# A nanobody against a DUF1492 domain-containing protein

The binder covers a mostly helical surface of a DUF1492 domain-containing protein. Isoleucines and leucines form a hydrophobic patch there, bordered by charged and polar side chains and a short loop.

Target sequence: MTKKELQRIYLLDLRISADIKELEKLNSLKYSIRSPSDFGEKVQSSVRNDNDLIEKIVDLETKINRNISELINLREDYKKKISDVDEEYGILLNLRYIQCLKWHEIAKIMHRSVEMIYKMHGKALNLIKDL

Starting nanobody: AVQLQASGGGFVQPGGSLRLSCAASGFLFRLYGMGWFRQAPGKEREFVSAISPVTGETYYADSVKGRFTISRDNSKNTVYLQMNSLRAEDTATYYCAAKVSVFPLISEDADYWGQGTQVTVSS

Co-folded model of the target and the binder:
């Protein structure tokens, strides 16, 4: 496994997170249109706008759900491959690439200096290079 | 508007139990990582526990493992912290936090923070 392959989980999470923020914006617009105070004053164009907005929401939800399923599958696959790595190096790879923690956070959890974590990371990548 | 309302704190004797609640609104709660953090007077804020969205994976600081249990109820948009076998060192203001991510919120890099609830453990 390469470092680039391991980073795919992080990049997919960033895409999912951005799409969730967009969905929240669209949902806010949906509730504003469906307010009871607007109900008796709506015109035909408002009804058509509701349908278009609903379609955008459904499409985005579908994309989010598909990407979440892919991310879960990638995590399970990577966990299996990492499980064969020596316990301490496997823990580091999990914290970095499965849980996507920053180097300083990993150092705190593992009770190591950041400098030692970088050294261990290089060894960990060599251990998984042939997987 | 986004709100994270923490409650359930109070005074308790050592060995006692408390259950904290954090009610959320204004965001798609089921898709957010939730976490509990605490800050004692004169100390830096520290991680306590986190729970991921979707999969429900949980994480605990070493100091609370086996005594605290985090859970979430997506139908109520609420995250909980069950605190058992409380000790004097658990005395702190407890904060809930949220981050849009499929991962548990272990770091203080959160999108939203609650106001906190006070937990005091003394004889």
């Amino acid at each position: 496994m390469t470092k680039k392959e391991l980073q795919r989980i992080y990049l997919l999470d960033l895409r999912i997170s951005a799409d969730i923020k967009e969905l929240e914006k669209l949902n806010s617009l949906k509730y504003s249109i469906r307010s009871p105070s607007d109900f008796g004053e709506k015109v035909q164009s408002s009804v058509r706008n509701d349908n278009d907005l609903i379609e955008k929401i459904v499409d985005l939800e579908t994309k989010i759900n598909r990407n979440i399923s892919e991310l879960i599958n990638l995590r399970e696959d990577y966990k299996k491959k990492i499980s064969d790595v020596d316990e301490e190096y496997g823990i580091l790879l999990n914290l970095r690439y499965i849980q996507c923690l920053k180097w300083h956070e990993i150092a705190k959890i593992m009770h190591r200096s950041v400098e030692m974590i970088y050294k261990m990371h290089g060894k960990a990548l060599n251990l998984i290079k042939d997987l | 508007a986004v709100q994270l309302q923490a409650s359930g704190g109070g005074f308790v004797q050592p060995g006692g139990s408390l259950r904290l609640s954090c009610a959320a609104s204004g965001f798609l709660f089921r898709l957010y990582g939730m976490g509990w953090f605490r800050q004692a007077p004169g100390k830096e804020r520290e991680f306590v526990s986190a729970i991921s969205p979707v999969t429900g994976e949980t994480y605990y600081a070493d100091s609370v493992k086996g005594r605290f249990t985090i859970s979430r109820d997506n139908s109520k948009n609420t995250v909980y912290l069950q605190m058992n076998s409380l000790r004097a060192e658990d005395t702190a203001t407890y904060y809930c936090a949220a981050k849009v991510s499929v991962f548990p919120l272990i770091s203080e890099d959160a999108d939203y923070w609650g106001q906190g609830t006070q937990v005091t453990v003394s004889s």

All structures and outcomes here are computed predictions, with no assay behind them. Numbering is sequential along each chain, and each variant is built on the current lead and compared with it.

## L31V, Y32K and S101Y

Summary for L31V, Y32K and S101Y: a large predicted setback. In the starting binder, CDR1 residue Leu31 rests on target Ile20, and Tyr32 hydrogen-bonds to target Lys21 and Glu24. In CDR3, Ser101 hydrogen-bonds to target Asp13. The variant cannot be placed reliably on the target, and no single mutation can be blamed.

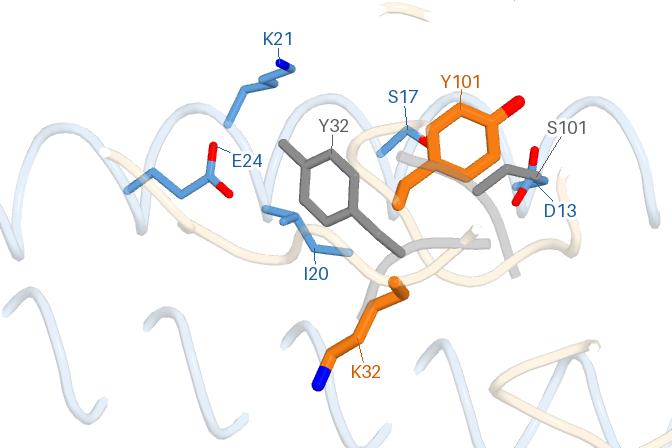
S101Y and Y32K are laid onto the earlier pose near target Asp13, Lys21 and Glu24, with old side chains gray, new ones orange and target residues blue. Dashes in these pictures mark polar contacts in a single prediction; only those that persist from model to model count as bonds in the text.

## V54D

Predicted affinity for the V54D variant goes down. Binder Val54 in CDR2 lies against target Ile68, whereas aspartate only grazes Ile68 and Ile72. A charge probably suits this hydrophobic spot poorly, and a new salt bridge from binder Asp111 to target Lys21 does not compensate.

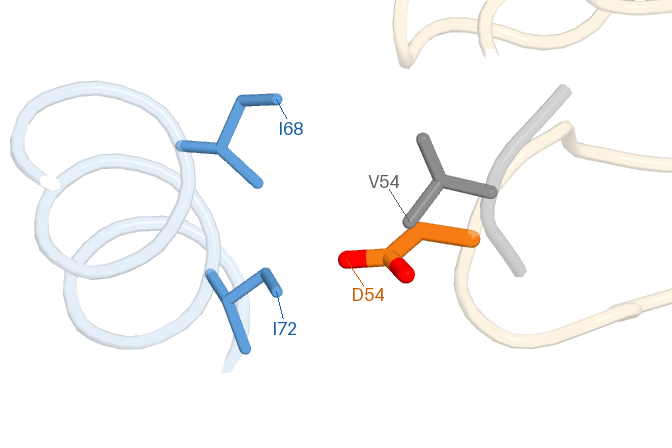
V54D is shown beside target Ile68 and Ile72.

## V100L

As far as modelled binding goes, V100L is highly detrimental. Binder Val100 in CDR3 fits against target Ser17, Ile20 and Lys21, with a backbone hydrogen bond to Ser17. With leucine, no dependable binding arrangement emerges, which suggests there is little room for a longer side chain.

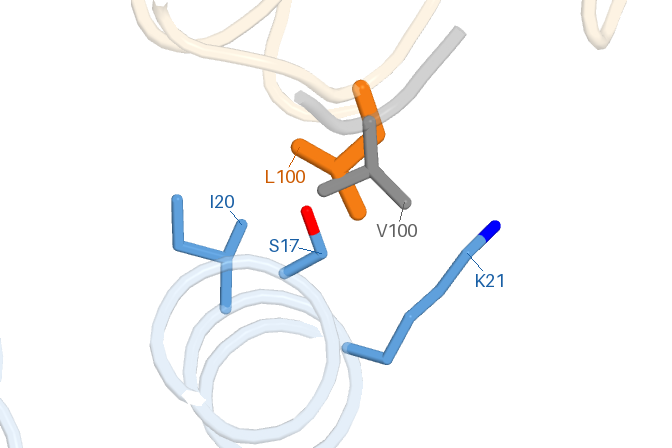
V100L is shown with target Ser17, Ile20 and Lys21.

## Y32H, F103H and S107R

Together, Y32H, F103H and S107R are a large predicted setback. Besides changing Tyr32, they replace two CDR3 residues: Phe103, which touches target Ile9, Asp13, Arg75 and Ile98 through Cys100, and Ser107, which hydrogen-bonds to target Glu105. The resulting complex is too uncertain to show which change matters.

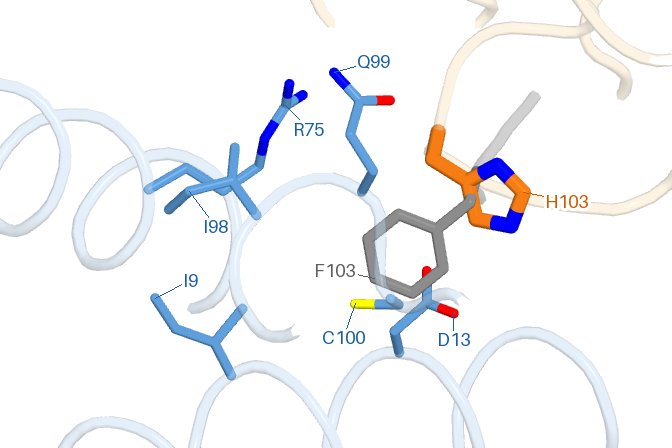
F103H is shown among target Ile9, Asp13, Arg75, Ile98, Gln99 and Cys100.

## V102L

Predicted affinity goes up with V102L. This CDR3 position keeps its backbone hydrogen bond to target Asp13 and its contact with Leu71, but trades packing against Asp13 for packing against Ile68. The longer side chain apparently reaches a better-matched, hydrophobic partner. This variant becomes the current lead.

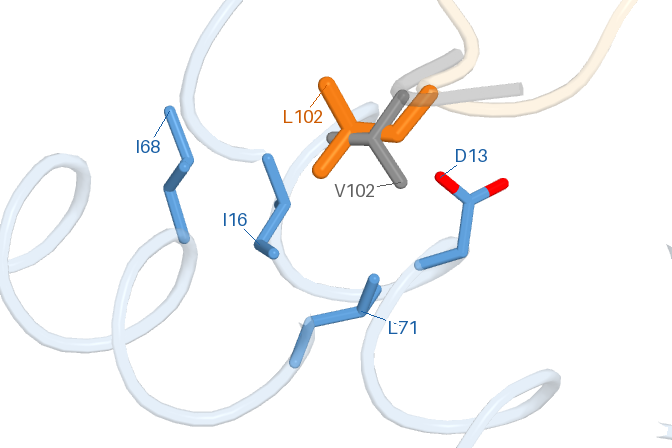
V102L is shown with target Asp13, Ile16, Ile68 and Leu71.

## F103V

For predicted binding, F103V is beneficial. In the current lead, binder Phe103 touches target Ile9, Asp13, Gln99 and Cys100. Valine retains only Asp13 and Cys100, while binder Ser107 gains packing against target Glu105. A smaller residue may let the loop settle more easily, though the contacts alone do not explain the gain. F103V is carried forward with V102L.

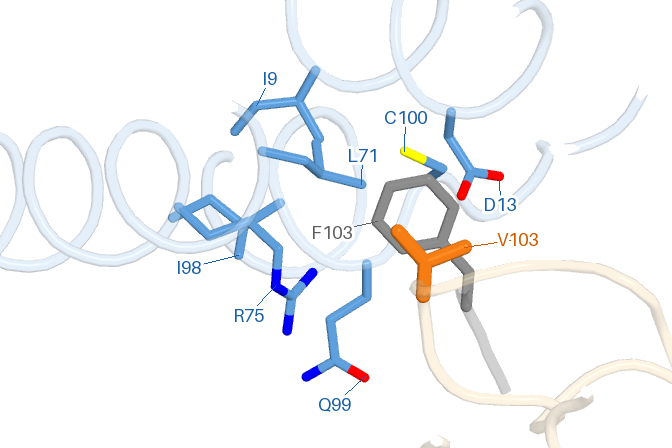
F103V is shown near target Ile9, Asp13, Gln99 and Cys100.

## L31Y

Summary for L31Y: a large computed setback. Binder Leu31 touches target Ile20, and tyrosine adds Ile16, Ile68, Leu71 and a hydrogen bond to Asp13. However, the nanobody now sits differently, so accommodating the tyrosine may disturb the wider fit. More contacts at one residue need not mean a better interface.

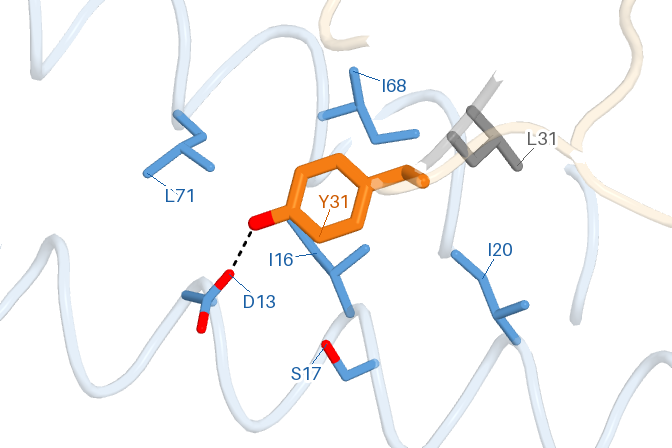
L31Y is shown with target Asp13, Ile16, Ile20, Ile68 and Leu71.

## L31F

Predicted affinity for the L31F variant stays about the same. Phenylalanine keeps the contact with target Ile20 and adds Ile64 and Ile68, without evident benefit. Since a ring is tolerated, tyrosine's hydroxyl is the likely problem in the previous variant. The current lead keeps Leu31.

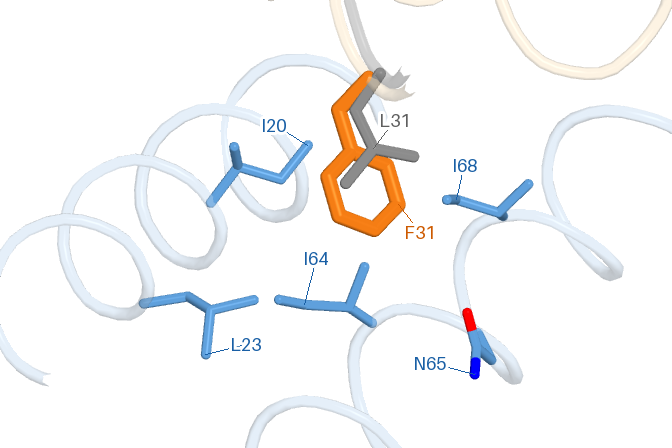
L31F is shown near target Ile20, Ile64 and Ile68.

## V100H

V100H is detrimental to modelled binding. Histidine preserves the contacts with target Ser17 and Lys21 but loses Ile20, although binder Val103 gains a backbone hydrogen bond to target Asp13. As with leucine, a side chain larger than valine seems to fit poorly.

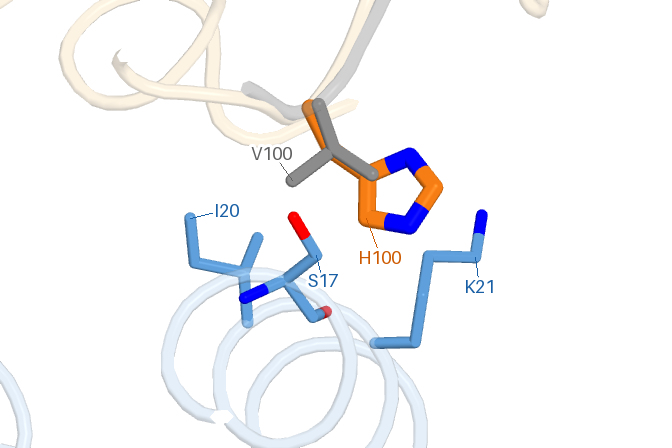
V100H is shown with target Ser17, Ile20 and Lys21.

## G33A, V100A and S101G

The combination of G33A, V100A and S101G is a predicted improvement. Binder position 33 in CDR1 has no steady target contact before or after. Ala100 holds target Ser17 and Ile20 but releases Lys21, and Gly101 gives up serine's hydrogen bond to target Asp13.

Elsewhere, binder Tyr32 gains contact with target Ile20, Leu102 reaches target Ile72, and Val103 forms a backbone hydrogen bond to target Asp13. Tyr32 loses its bond to target Lys21, and binder Ser107 lets go of target Glu105. Smaller CDR3 side chains may allow closer hydrophobic packing, but no mutation can be credited alone. All three enter the current lead.

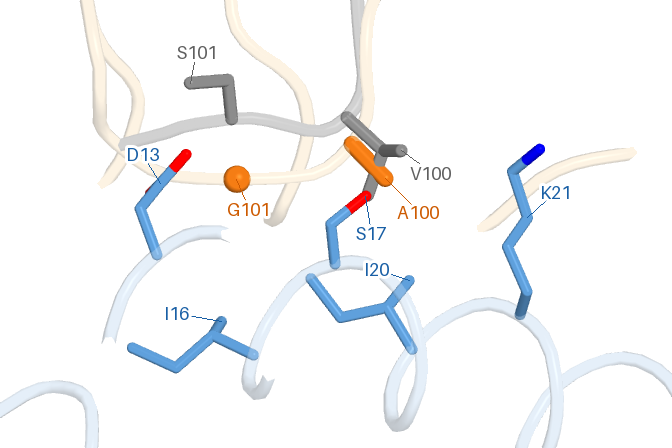
V100A and S101G are shown with target Asp13, Ile16, Ser17, Ile20 and Lys21.

## P104T

Predicted affinity falls sharply with P104T. Both proline and threonine at this CDR3 position touch target Gln99, but binder Tyr59 in CDR2 loses its hydrogen bond to target Arg75. That seems a small change for so large an effect, so proline's rigid ring may be holding the loop in shape.

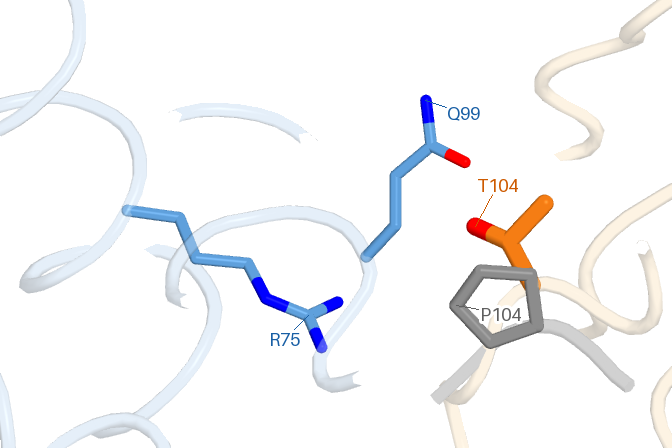
P104T is shown beside target Arg75 and Gln99.

## Y112N

As far as predicted binding goes, Y112N is neutral. Binder Tyr112 in CDR3 only brushes target Lys21 and Glu24, and asparagine makes no lasting contact. Neighbouring Asp111 also stops packing against target Lys21, at little apparent cost. The current lead is unchanged.

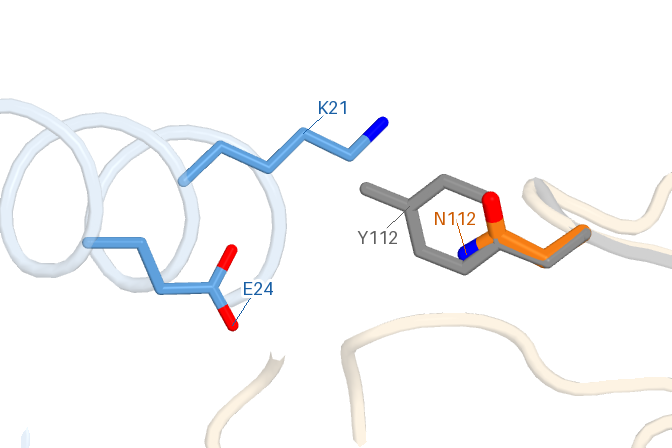
Y112N is shown with target Lys21 and Glu24.

## D111Y

Summary for D111Y: a neutral change in the prediction. Binder Asp111 in CDR3 forms a salt bridge with target Lys21, whereas tyrosine finds no steady partner. Such a bridge may contribute little because water competes for both charges. Asp111 stays.

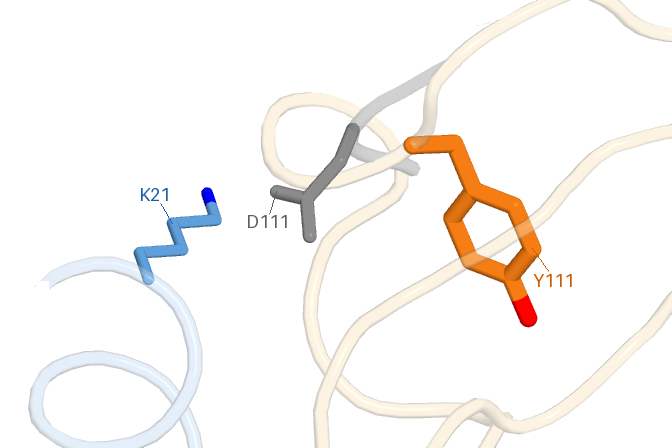
D111Y is shown beside target Lys21.

## Y32R

Expected affinity goes down with Y32R. Binder Tyr32 lies against target Ile20 and Glu24 and hydrogen-bonds to the latter. Arginine makes a salt bridge with Glu24 but loses the packing, while packing against target Lys21 shifts from binder Asp111 to Ala100. Charge pairing apparently cannot replace the ring.

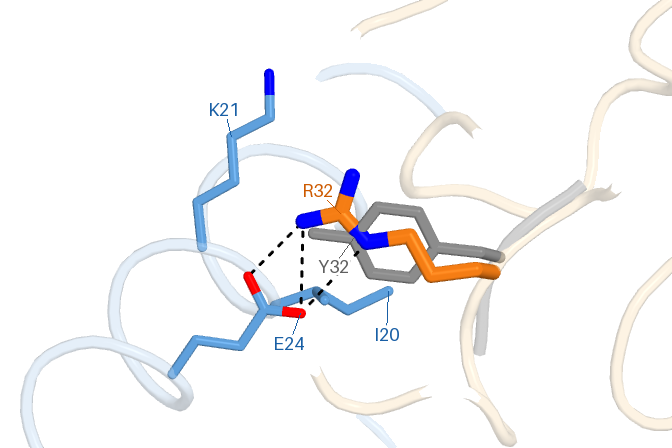
Y32R is shown with target Ile20, Lys21 and Glu24.

## L28E, L102F and I106L

Together, L28E, L102F and I106L are highly detrimental to predicted binding. In CDR1, Glu28 keeps the backbone hydrogen bond to target Glu24 but loses leucine's packing against Leu23 and Glu24. In CDR3, Phe102 loses target Ile72, and position 106 moves from target Leu101 to Gln99. Binder Val54 and Thr55 also lose target Ile68 and Ile72, respectively. This widespread loss of hydrophobic contact plausibly explains the result, though the mutations' shares cannot be separated.

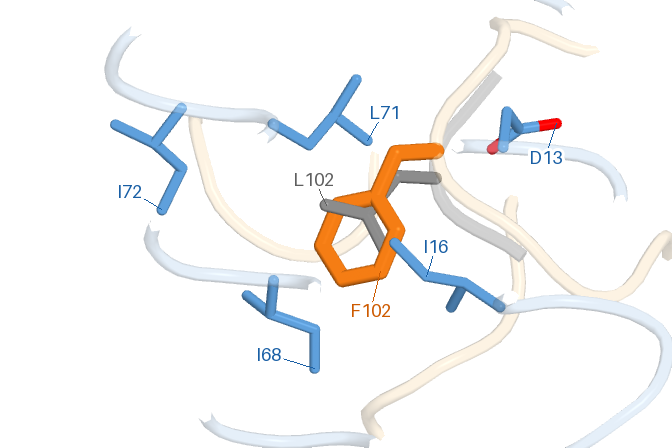
L102F is shown near target Asp13, Ile68, Leu71 and Ile72.

## Y32N

Y32N is a large predicted setback. Asparagine holds neither target Ile20 nor Glu24, and binder Val54 loses target Ile68, although Ala100 gains target Lys21. The short side chain probably cannot reach tyrosine's partners, whereas arginine at least retains Glu24.

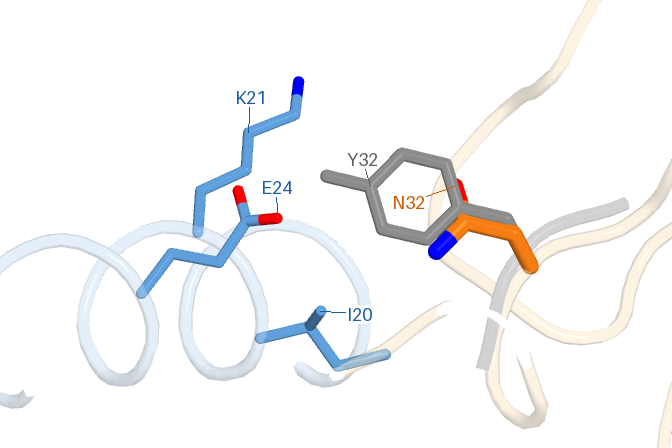
Y32N is shown with target Ile20, Lys21 and Glu24.

## The final design and what the target wants

The best design carries G33A, V100A, S101G, V102L and F103V, and its predicted binding is far better than that of the start, with a confidently modelled interface.

Final nanobody: AVQLQASGGGFVQPGGSLRLSCAASGFLFRLYAMGWFRQAPGKEREFVSAISPVTGETYYADSVKGRFTISRDNSKNTVYLQMNSLRAEDTATYYCAAKAGLVPLISEDADYWGQGTQVTVSS

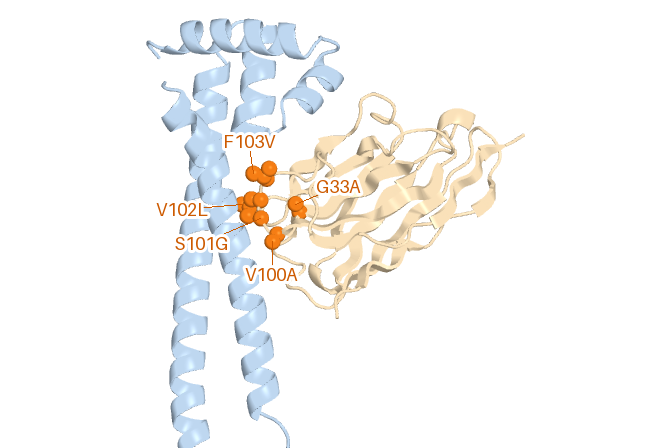
The final complex shows the target in pale blue and the binder in pale orange, with side chains that differ from the start as orange spheres.

The predictions favor hydrophobic cover for the target's helices. Binder Leu28 meets target Leu23, leucine or phenylalanine at 31 meets Ile20, and binder Val54, Thr55 and Leu102 cover the patch of Ile68, Leu71 and Ile72. Tyrosine is preferred at binder position 32, where it combines packing with a hydrogen bond to target Glu24.

In CDR3, they favor small residues at 100 and 101, tested as a set with Ala33, along with valine at 103 and proline at 104. This loop makes backbone hydrogen bonds to target Asp13 and Ser17. Binder Glu57 pairs with target Arg75 and Lys79, and framework Glu44 with target Lys108, though no variant tests these bridges. Binder positions 111 and 112 tolerate the changes tried.

The predictions argue against extra bulk at binder position 100, aspartate at 54, tyrosine at 31, and giving up Tyr32 or Pro104.